Antibody variants against chloroplastic 30S ribosomal protein 3

A largely helical surface that mixes hydrophobic side chains with amides and charges of both signs poses an awkward problem: a binder has to cover the greasy parts without burying polar groups that have no partner. The target here was such a site on the chloroplastic 30S ribosomal protein 3 of Mesangiospermae, and the binder was an antibody Fv. All structures were predictions, and every verdict on binding came from scoring their interfaces, not from measurement.

Target sequence: MLVLKFIWMEKNIGIALDQLVPGHGSIPLSPYYFWPRKDAWEELRAKLEEKEWISQKQMIILLNQATDIINLWQQGGGSLSA

Starting Fv: VH: QVQLQESGPGLVKPSETLSLTCTVSGFSVSKYYLHWVRQAPGKGLEWLGVIDDDGDTYYNTPFTSRLTISVDTSKNQFSLKLSSVTAADTAVYYCARQDTPTLEHWGQGTLVTVSS VL: EIVLTQSPDFQSVTPKEKVTITCRASQSVNGQLHWYQQKPDQSPKLLIKHASQLVSGIPSRFSGSGSGTDFTLTINSLEAEDAATYYCQQIYMATATFGQGTKLEIK

Modelled complex:
Amino acid sequence: MLVLKFIWMEKNIGIALDQLVPGHGSIPLSPYYFWPRKDAWEELRAKLEEKEWISQKQMIILLNQATDIINLWQQGGGSLSA
Amino acid sequence: QVQLQESGPGLVKPSETLSLTCTVSGFSVSKYYLHWVRQAPGKGLEWLGVIDDDGDTYYNTPFTSRLTISVDTSKNQFSLKLSSVTAADTAVYYCARQDTPTLEHWGQGTLVTVSS
Amino acid sequence: EIVLTQSPDFQSVTPKEKVTITCRASQSVNGQLHWYQQKPDQSPKLLIKHASQLVSGIPSRFSGSGSGTDFTLTINSLEAEDAATYYCQQIYMATATFGQGTKLEIK
């Protein structure tokens, strides 16, 4: 099962791809990519596309999740004081 | 090598069903998101809908009651049916393959005129 | 639903001048905004993906910028062949949206 992992920071959000293996933990499939320091969304997309066994539907679901998390991070980045 | 080609009747009568087929080569219809886009004469591009690699469909809101997109893997084709057409449905119709995040491969388009 | 609004709708331009076209999204698209060129009687052609990535084979006079909601396509020294209609576009949750288009004509 493919999952995204996140590092939530004040000036950046980090995003990485893992594979969950039931009974054996998780296997990292990518390094962390950091937004907005770089275009983490495009870096994740390129990594997913390298792996021919990942379907287009799986790739799009994960990329939509990345979009949603980056949007939430941007909206919450200035509201820490609330 | 990736190619898409629209085909179907160029003239459709009002209230009838517009039916188009996109024949593809260089890839399998079952492996990609496949879109229909249209353009009325002198107007902009209007997205109609998409069929994903699992066969699930997503339609632009105004078309949800009239639009059907389907795939035929044995012929390597996907199709558009638009029911109850009016003159407002006169347009050039394009099929396109999604290379996420973009629509990078397009057919050449086919004009469909709705007229009695 | 995400709405993309382009400006201007139409522009008449002198060759060799700089042209700027804008696209505003009704909500953030995180740099997932793409630009297409369409010449009369032709299919749309992808120019720029991800706000700023020039597609292979597209002349370097084209560039893109922006993030979030405000995006810009720039043609840095207009050539006669650049007379066309330009569209911004995004895909989110399997659905696509096009801007209304910007038509460029040569004076």
């Amino acid at each position: 099962m493919l999952v995204l992992k996140f590092i939530w920071m004040e000036k950046n959000i980090g995003i990485a791809l893992d594979q969950l293996v039931p009974g054996h933990g998780s296997i990292p499939l990518s390094p962390y990519y950091f937004w907005p320091r770089k275009d983490a969304w495009e870096e994740l997309r390129a990594k997913l596309e390298e792996k021919e066994w990942i379907s287009q539907k799986q790739m799009i679901i994960l990329l939509n999740q990345a979009t949603d998390i980056i949007n939430l991070w941007q909206q919450g980045g200035g509201s820490l004081s609330a | 090598q990736v190619q898409l080609q629209e085909s179907g009747p160029g003239l459709v009568k009002p209230s009838e069903t517009l039916s188009l087929t996109c024949t593809v080569s260089g890839f399998s219809v079952s492996k990609y998101y496949l879109h229909w886009v249209r353009q009325a004469p002198g107007k902009g591009l209007e997205w109609l809908g998409v069929i994903d690699d699992d066969g699930d469909t997503y339609y632009n809101t105004p078309f949800t009651s009239r639009l059907t997109i389907s795939v035929d893997t044995s012929k390597n084709q996907f199709s558009l049916k638009l029911s109850s057409v009016t003159a407002a449905d006169t347009a050039v119709y394009y099929c396109a393959r999604q290379d996420t995040p973009t629509l990078e491969h397009w057919g050449q388009g086919t004009l469909v005129t709705v007229s009695s | 639903e995400i709405v993309l609004t382009q400006s201007p709708d139409f522009q008449s331009v002198t060759p060799k001048e700089k042209v700027t076209i804008t696209c505003r999204a009704s909500q953030s698209v995180n740099g997932q905004l793409h630009w297409y060129q369409q010449k009369p009687d032709q299919s749309p052609k992808l120019l720029i993906k991800h706000a700023s990535q020039l597609v292979s084979g597209i002349p370097s006079r084209f560039s893109g910028s922006g993030s979030g909601t405000d995006f810009t396509l720039t043609i840095n020294s207009l050539e006669a062949e650049d007379a066309a209609t330009y569209y911004c576009q995004q895909i989110y949750m399997a659905t696509a949206t096009f801007g209304q288009g910007t038509k460029l004509e040569i004076k």

Numbering runs sequentially along each chain. Antibody residues are marked VH or VL, and unmarked residues belong to the target. Each variant was made from, and compared with, the best design up to that point, the parent.

The first variant changed VL Ala94 to Ser in CDR-L3. The starting Fv could not be placed reliably on the target, so the alanine's contacts were unknown. Predicted affinity rose, and this became the parent. The serine only grazed Ile60 and Asn64, too little contact to explain the gain.

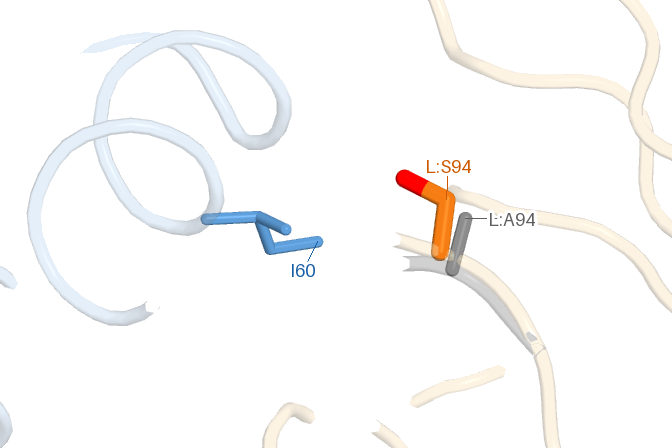
VL Ala94 to Ser beside Ile60, with the old side chain in gray, the new one in orange and the target in blue. These views use one predicted model apiece and draw its polar contacts as dashes; the text follows the consensus of the predictions, so the two can differ.

Next came VH Gln98 to Arg in CDR-H3, where the glutamine had just brushed Ile60. The mutation was predicted to be helpful and was kept. The arginine lay against Ile60 and made a backbone hydrogen bond to Gln56, while VH Tyr32 and VH Tyr33 also picked up contacts with Gln56 and some others were lost. Its long aliphatic stem may have mattered more than its charge, since no salt bridge appeared.

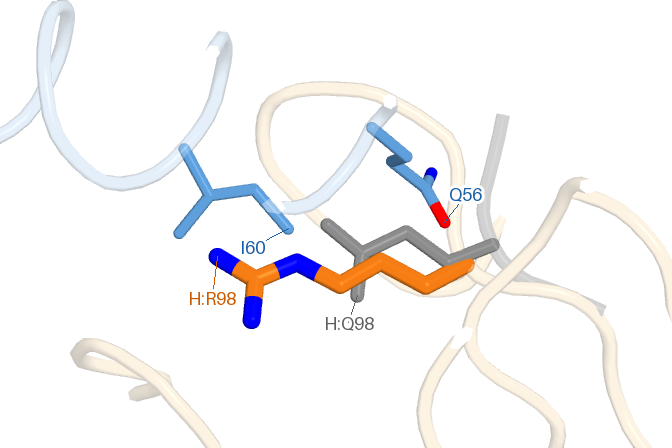
VH Gln98 to Arg, with Gln56 and Ile60.

VL Tyr92 to Thr replaced a CDR-L3 residue that rested on Asn64 and hydrogen-bonded to Asp68. This variant was inferior by the score. The threonine found no lasting partner, and the Fv shifted, gaining contacts elsewhere but losing those of VH Asp54 and VH Asp56 with Lys57. The tyrosine probably helped set the orientation of both domains.

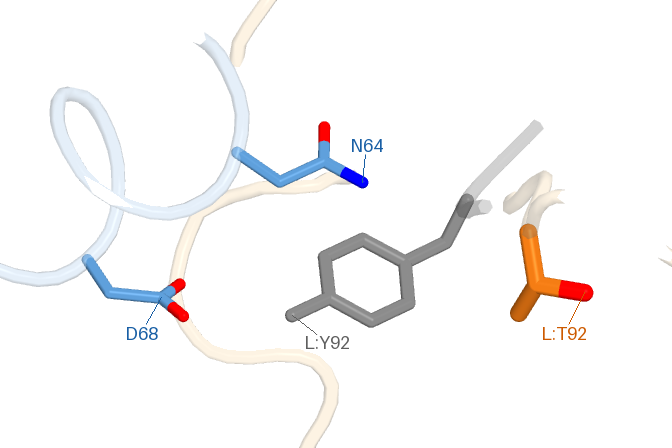
VL Tyr92 to Thr, with Asn64 and Asp68.

VH Thr100 to Arg was then paired with VL Tyr92 to Trp. The CDR-H3 threonine had touched Arg45 and Leu63 and hydrogen-bonded to Glu49, while the tyrosine had met Asn64 and Asp68. Predicted affinity fell sharply, and no reliable complex emerged. Either larger side chain could have crowded the interface, and the arginine might also have been repelled by Arg45.

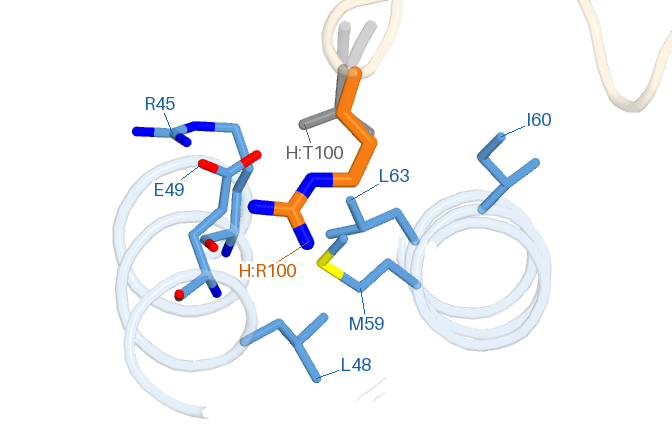
VH Thr100 to Arg, laid onto the parent's pose near Arg45, Glu49 and Leu63.

In CDR-H2, VH Asp53 to Tyr removed a carboxylate that hydrogen-bonded to the backbone of Gln56 and Lys57. It was expected to reduce affinity greatly. The Fv no longer docked convincingly, plausibly because a bulky ring could not stand in for a compact acceptor so close to the target's main chain.

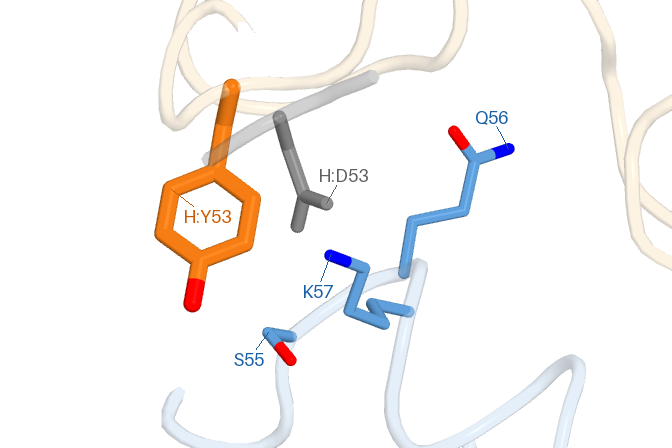
VH Asp53 to Tyr, laid onto the parent's pose beside Ser55, Gln56 and Lys57.

Another variant combined VH Asp52 to Ser with VL Gln32 to Arg. The aspartate had formed a salt bridge with Lys57, and the CDR-L1 glutamine had leaned on Thr67 and hydrogen-bonded to it. Together they were expected to enhance affinity, and both were carried forward. The serine had no steady contact, but the arginine lay along Asn64 and Thr67, hydrogen-bonded to Asn64 and formed a salt bridge with Asp68. The Fv moved, bringing VL Lys49 to Glu42 and VL Met93 to Ile60, while VL Tyr92 gave up Asp68 and VH Thr100 gave up Glu49. The arginine's contacts offered a plausible explanation, although neither mutation was tested alone.

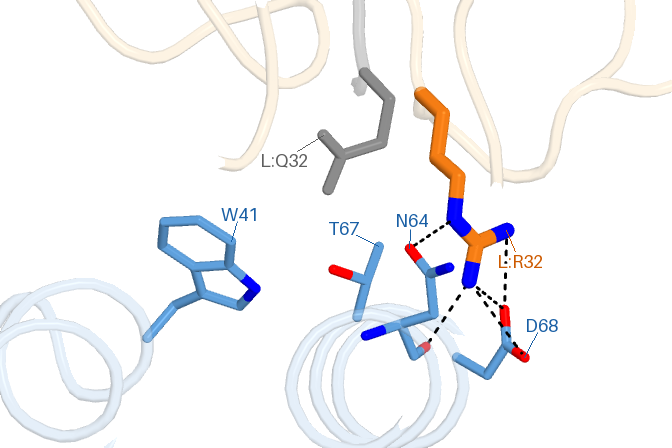
VL Gln32 to Arg, with Trp41, Asn64, Thr67 and Asp68.

On this parent, VH Thr100 to Tyr and VL Tyr92 to Leu altered residues that sat against Leu63 and Asn64, respectively. The pair was predicted to be very harmful and left the binding mode unresolved. A ring may have been too large in CDR-H3, or missed in CDR-L3, or both.

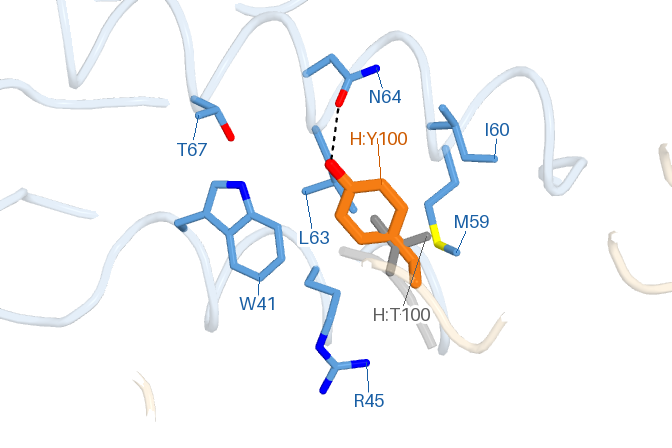
VH Thr100 to Tyr, among Trp41, Arg45, Met59, Ile60 and Leu63.

VL Tyr92 to His was made alone, at a residue that both covered Asn64 and made a backbone hydrogen bond to it. By the score it was far inferior, and it gave no trustworthy docking. Aromatic character alone was apparently not enough, perhaps because the smaller, more polar imidazole could not reproduce the tyrosine's packing.

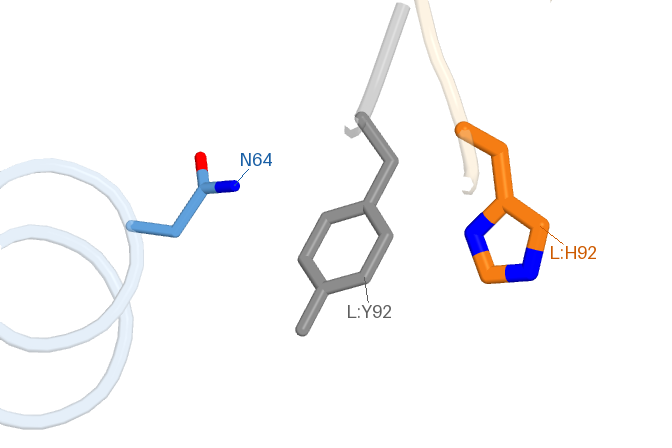
VL Tyr92 to His, laid onto the parent's pose next to Asn64.

VH Asp54 to Glu came with VL Arg32 to Gln. The aspartate had paired with Lys57, and the arginine had engaged Asn64, Thr67 and Asp68. There was a steep fall in predicted affinity, with no dependable structure of the complex. Glutamine could not keep the salt bridge to Asp68, but the longer acid might also have fitted poorly at Lys57.

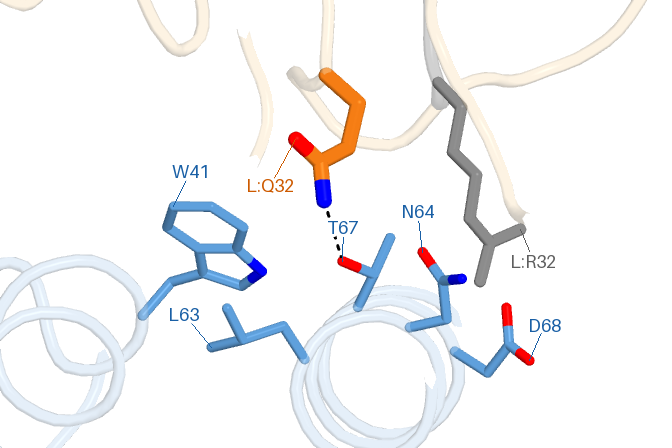
VL Arg32 to Gln, with Asn64, Thr67, Asp68 and their neighbours.

The next mutations were VH Tyr32 to Leu and VH Arg98 to Gly. The CDR-H1 tyrosine had hydrogen-bonded to Glu49 and pressed against Gln56, and the arginine had covered Ile60. They were expected to reduce affinity severely, and the Fv's position became uncertain. Lost packing at either site, or a floppier CDR-H3, could have been responsible.

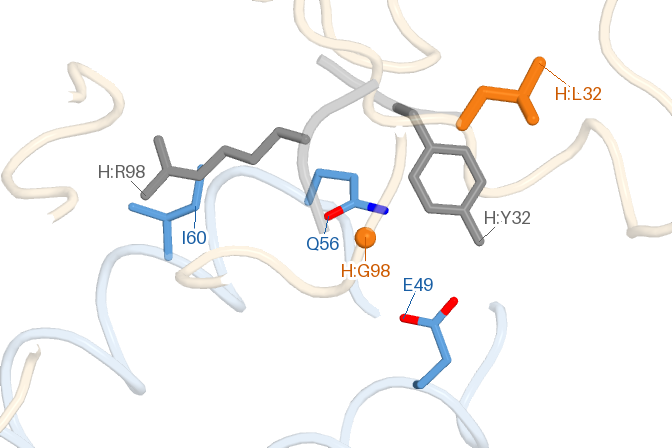
VH Tyr32 to Leu and VH Arg98 to Gly, with Glu49, Gln56 and Ile60.

VH Lys31 to Asp was tried with VL Asn30 to Ser. The lysine had only skimmed Gln56, whereas the asparagine had made a backbone hydrogen bond to Asn71. This combination scored as far inferior and could not be placed with confidence. Such modest contacts did not readily account for so large an effect.

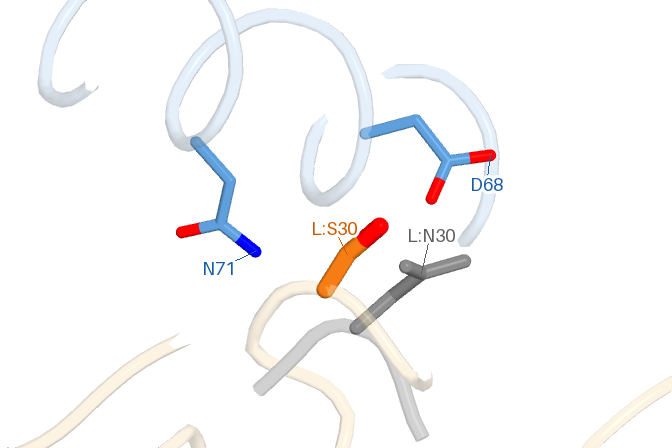
VL Asn30 to Ser, with Asp68 and Asn71.

VH Ser52 to Asp, a return to the starting residue, was combined with VH Thr100 to Asn. The serine had lacked a stable partner, and the threonine had rested on Leu63. Predicted affinity rose, making this the new parent. The aspartate regained its salt bridge with Lys57, and the asparagine fitted against Arg45 and Leu63 while hydrogen-bonding to Gln56. Both added polar contacts with little extra bulk, and either could have supplied the gain.

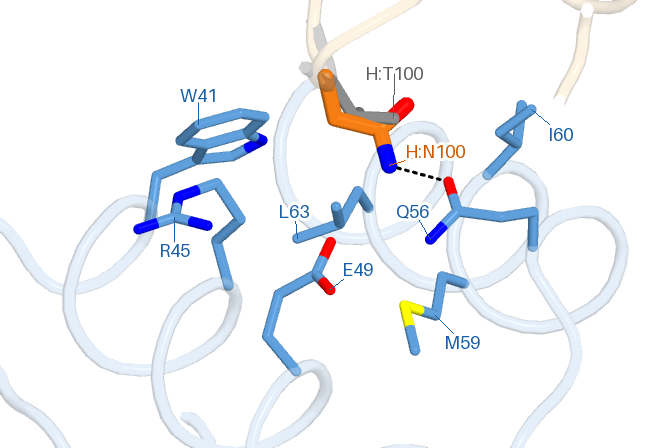
VH Thr100 to Asn, with Arg45, Gln56, Leu63 and surrounding residues.

One position along, VH Pro101 to Thr replaced a ring that lay against Trp41. The mutation was predicted to be strongly harmful, and no well-defined complex remained. Proline packs well on aromatic faces and restrains the backbone, so threonine probably cost both a contact and some of the shape of CDR-H3.

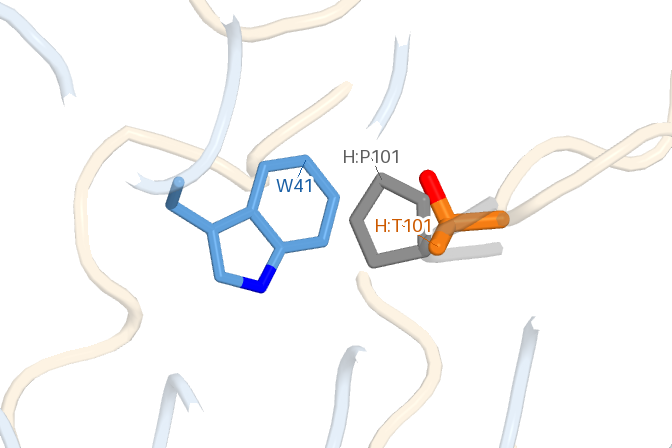
VH Pro101 to Thr, with Trp41.

VH Asp53 to Asn changed the acid that touched Gln56 and bonded to the backbone of Gln56 and Lys57. Predicted affinity dropped a long way. The asparagine retained only the hydrogen bond to the Lys57 backbone. Since an amide of nearly the same size fared badly, as tyrosine had, the carboxylate itself seemed to matter, likely as the better acceptor for main-chain NH groups.

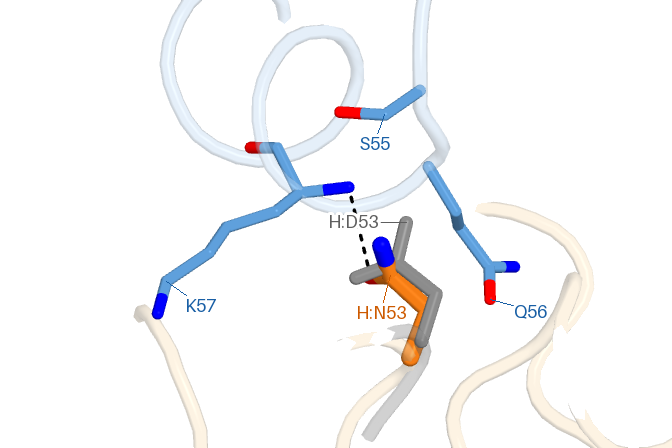
VH Asp53 to Asn, with Ser55, Gln56 and Lys57.

VH Tyr33 to Phe was joined by VH Arg98 to Gln. The tyrosine had spread across Gln56, Lys57 and Ile60, and the arginine had also lain on Ile60. A large reduction in affinity was expected, and the docking became unreliable. Glutamine had already ranked below arginine at this position, so the reversion probably contributed, leaving the value of the tyrosine hydroxyl unknown.

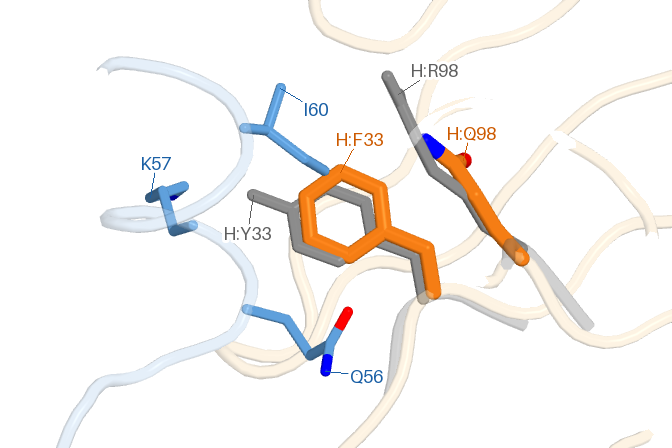
VH Tyr33 to Phe and VH Arg98 to Gln, with Gln56, Lys57 and Ile60.

VH Asn100 to Leu was made together with VL Gly31 to Asn. The VH asparagine had contacted Arg45, Leu63 and Gln56, and the glycine had scarcely reached Asn71. The pair was predicted to be harmless but no real help, so the parent stayed. The leucine nestled among Arg45, Glu49, Met59, Ile60 and Leu63, while the new VL asparagine just brushed Thr67. Broader packing may have offset the lost hydrogen bond to Gln56, though VL contacts changed as well.

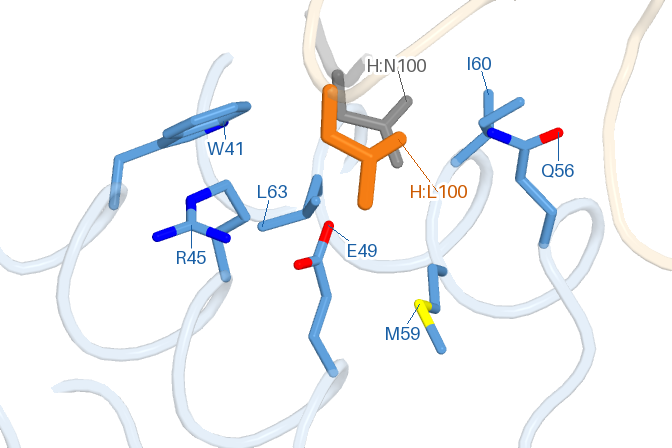
VH Asn100 to Leu, among Arg45, Glu49, Gln56, Met59, Ile60 and Leu63.

VL Met93 to Gly removed a CDR-L3 side chain that covered Ile60 and Ile61. The result was much inferior by the score. Glycine made only glancing contact with Ile60 and Asn64, and the hydrogen bonds from VL Tyr92 to Asn64 and from VH Asp53 to the Lys57 backbone disappeared. Uncovering the isoleucines and loosening the loop probably unsettled the wider interface.

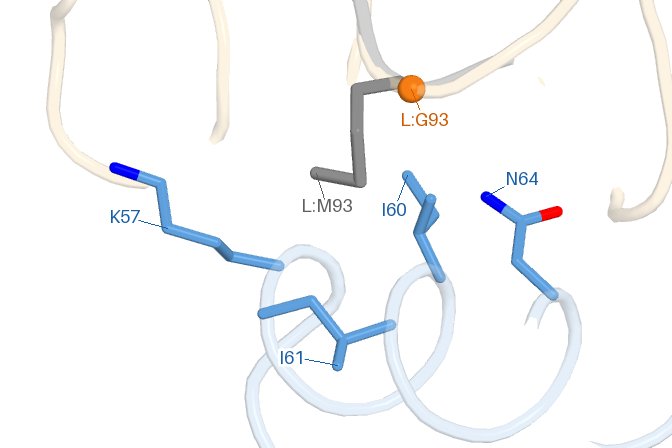
VL Met93 to Gly, with Lys57, Ile60, Ile61 and Asn64.

The best design overall was therefore the variant that restored VH Asp52 and introduced VH Asn100. It differed from the start by VH Gln98 to Arg, VH Thr100 to Asn, VL Gln32 to Arg and VL Ala94 to Ser. It was far superior to the start by the score, with a confidently predicted interface.

Final Fv: VH: QVQLQESGPGLVKPSETLSLTCTVSGFSVSKYYLHWVRQAPGKGLEWLGVIDDDGDTYYNTPFTSRLTISVDTSKNQFSLKLSSVTAADTAVYYCARRDNPTLEHWGQGTLVTVSS VL: EIVLTQSPDFQSVTPKEKVTITCRASQSVNGRLHWYQQKPDQSPKLLIKHASQLVSGIPSRFSGSGSGTDFTLTINSLEAEDAATYYCQQIYMSTATFGQGTKLEIK

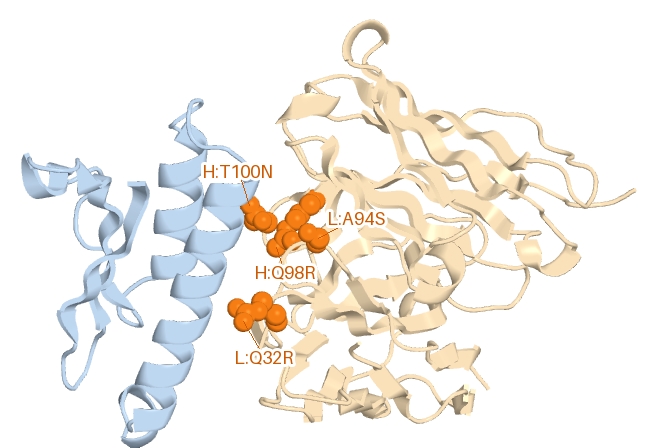
The final complex, with the target in pale blue, the Fv in pale orange and side chains that differ from the start as orange spheres.

The predictions favored a binder that covered the target's hydrophobic residues and matched the charges around them. Lys57 took salt bridges from VH Asp52, VH Asp54 and VH Asp56, while the backbone at Gln56 and Lys57 called for the carboxylate of VH Asp53. The surface from Gln56 to Ile61 suited rings and long side chains, supplied by VH Tyr32, VH Tyr33, VH Arg98 and VL Met93, and Trp41 was met by VH Pro101 and VL His50. VL Tyr92, VL Arg32 and VL Asn30 served the polar stretch from Asn64 to Asn71, with positive charges from VL Arg32 and VL Lys49 facing Asp68 and Glu42. At VH position 100, asparagine or leucine was accommodated, whereas arginine and tyrosine appeared only in poorly scoring pairs that also lacked VL Tyr92. The changes the predictions most clearly argued against, each tested alone, were removing the charge of VH Asp53, replacing VL Tyr92 or VH Pro101, and stripping the side chain from VL Met93.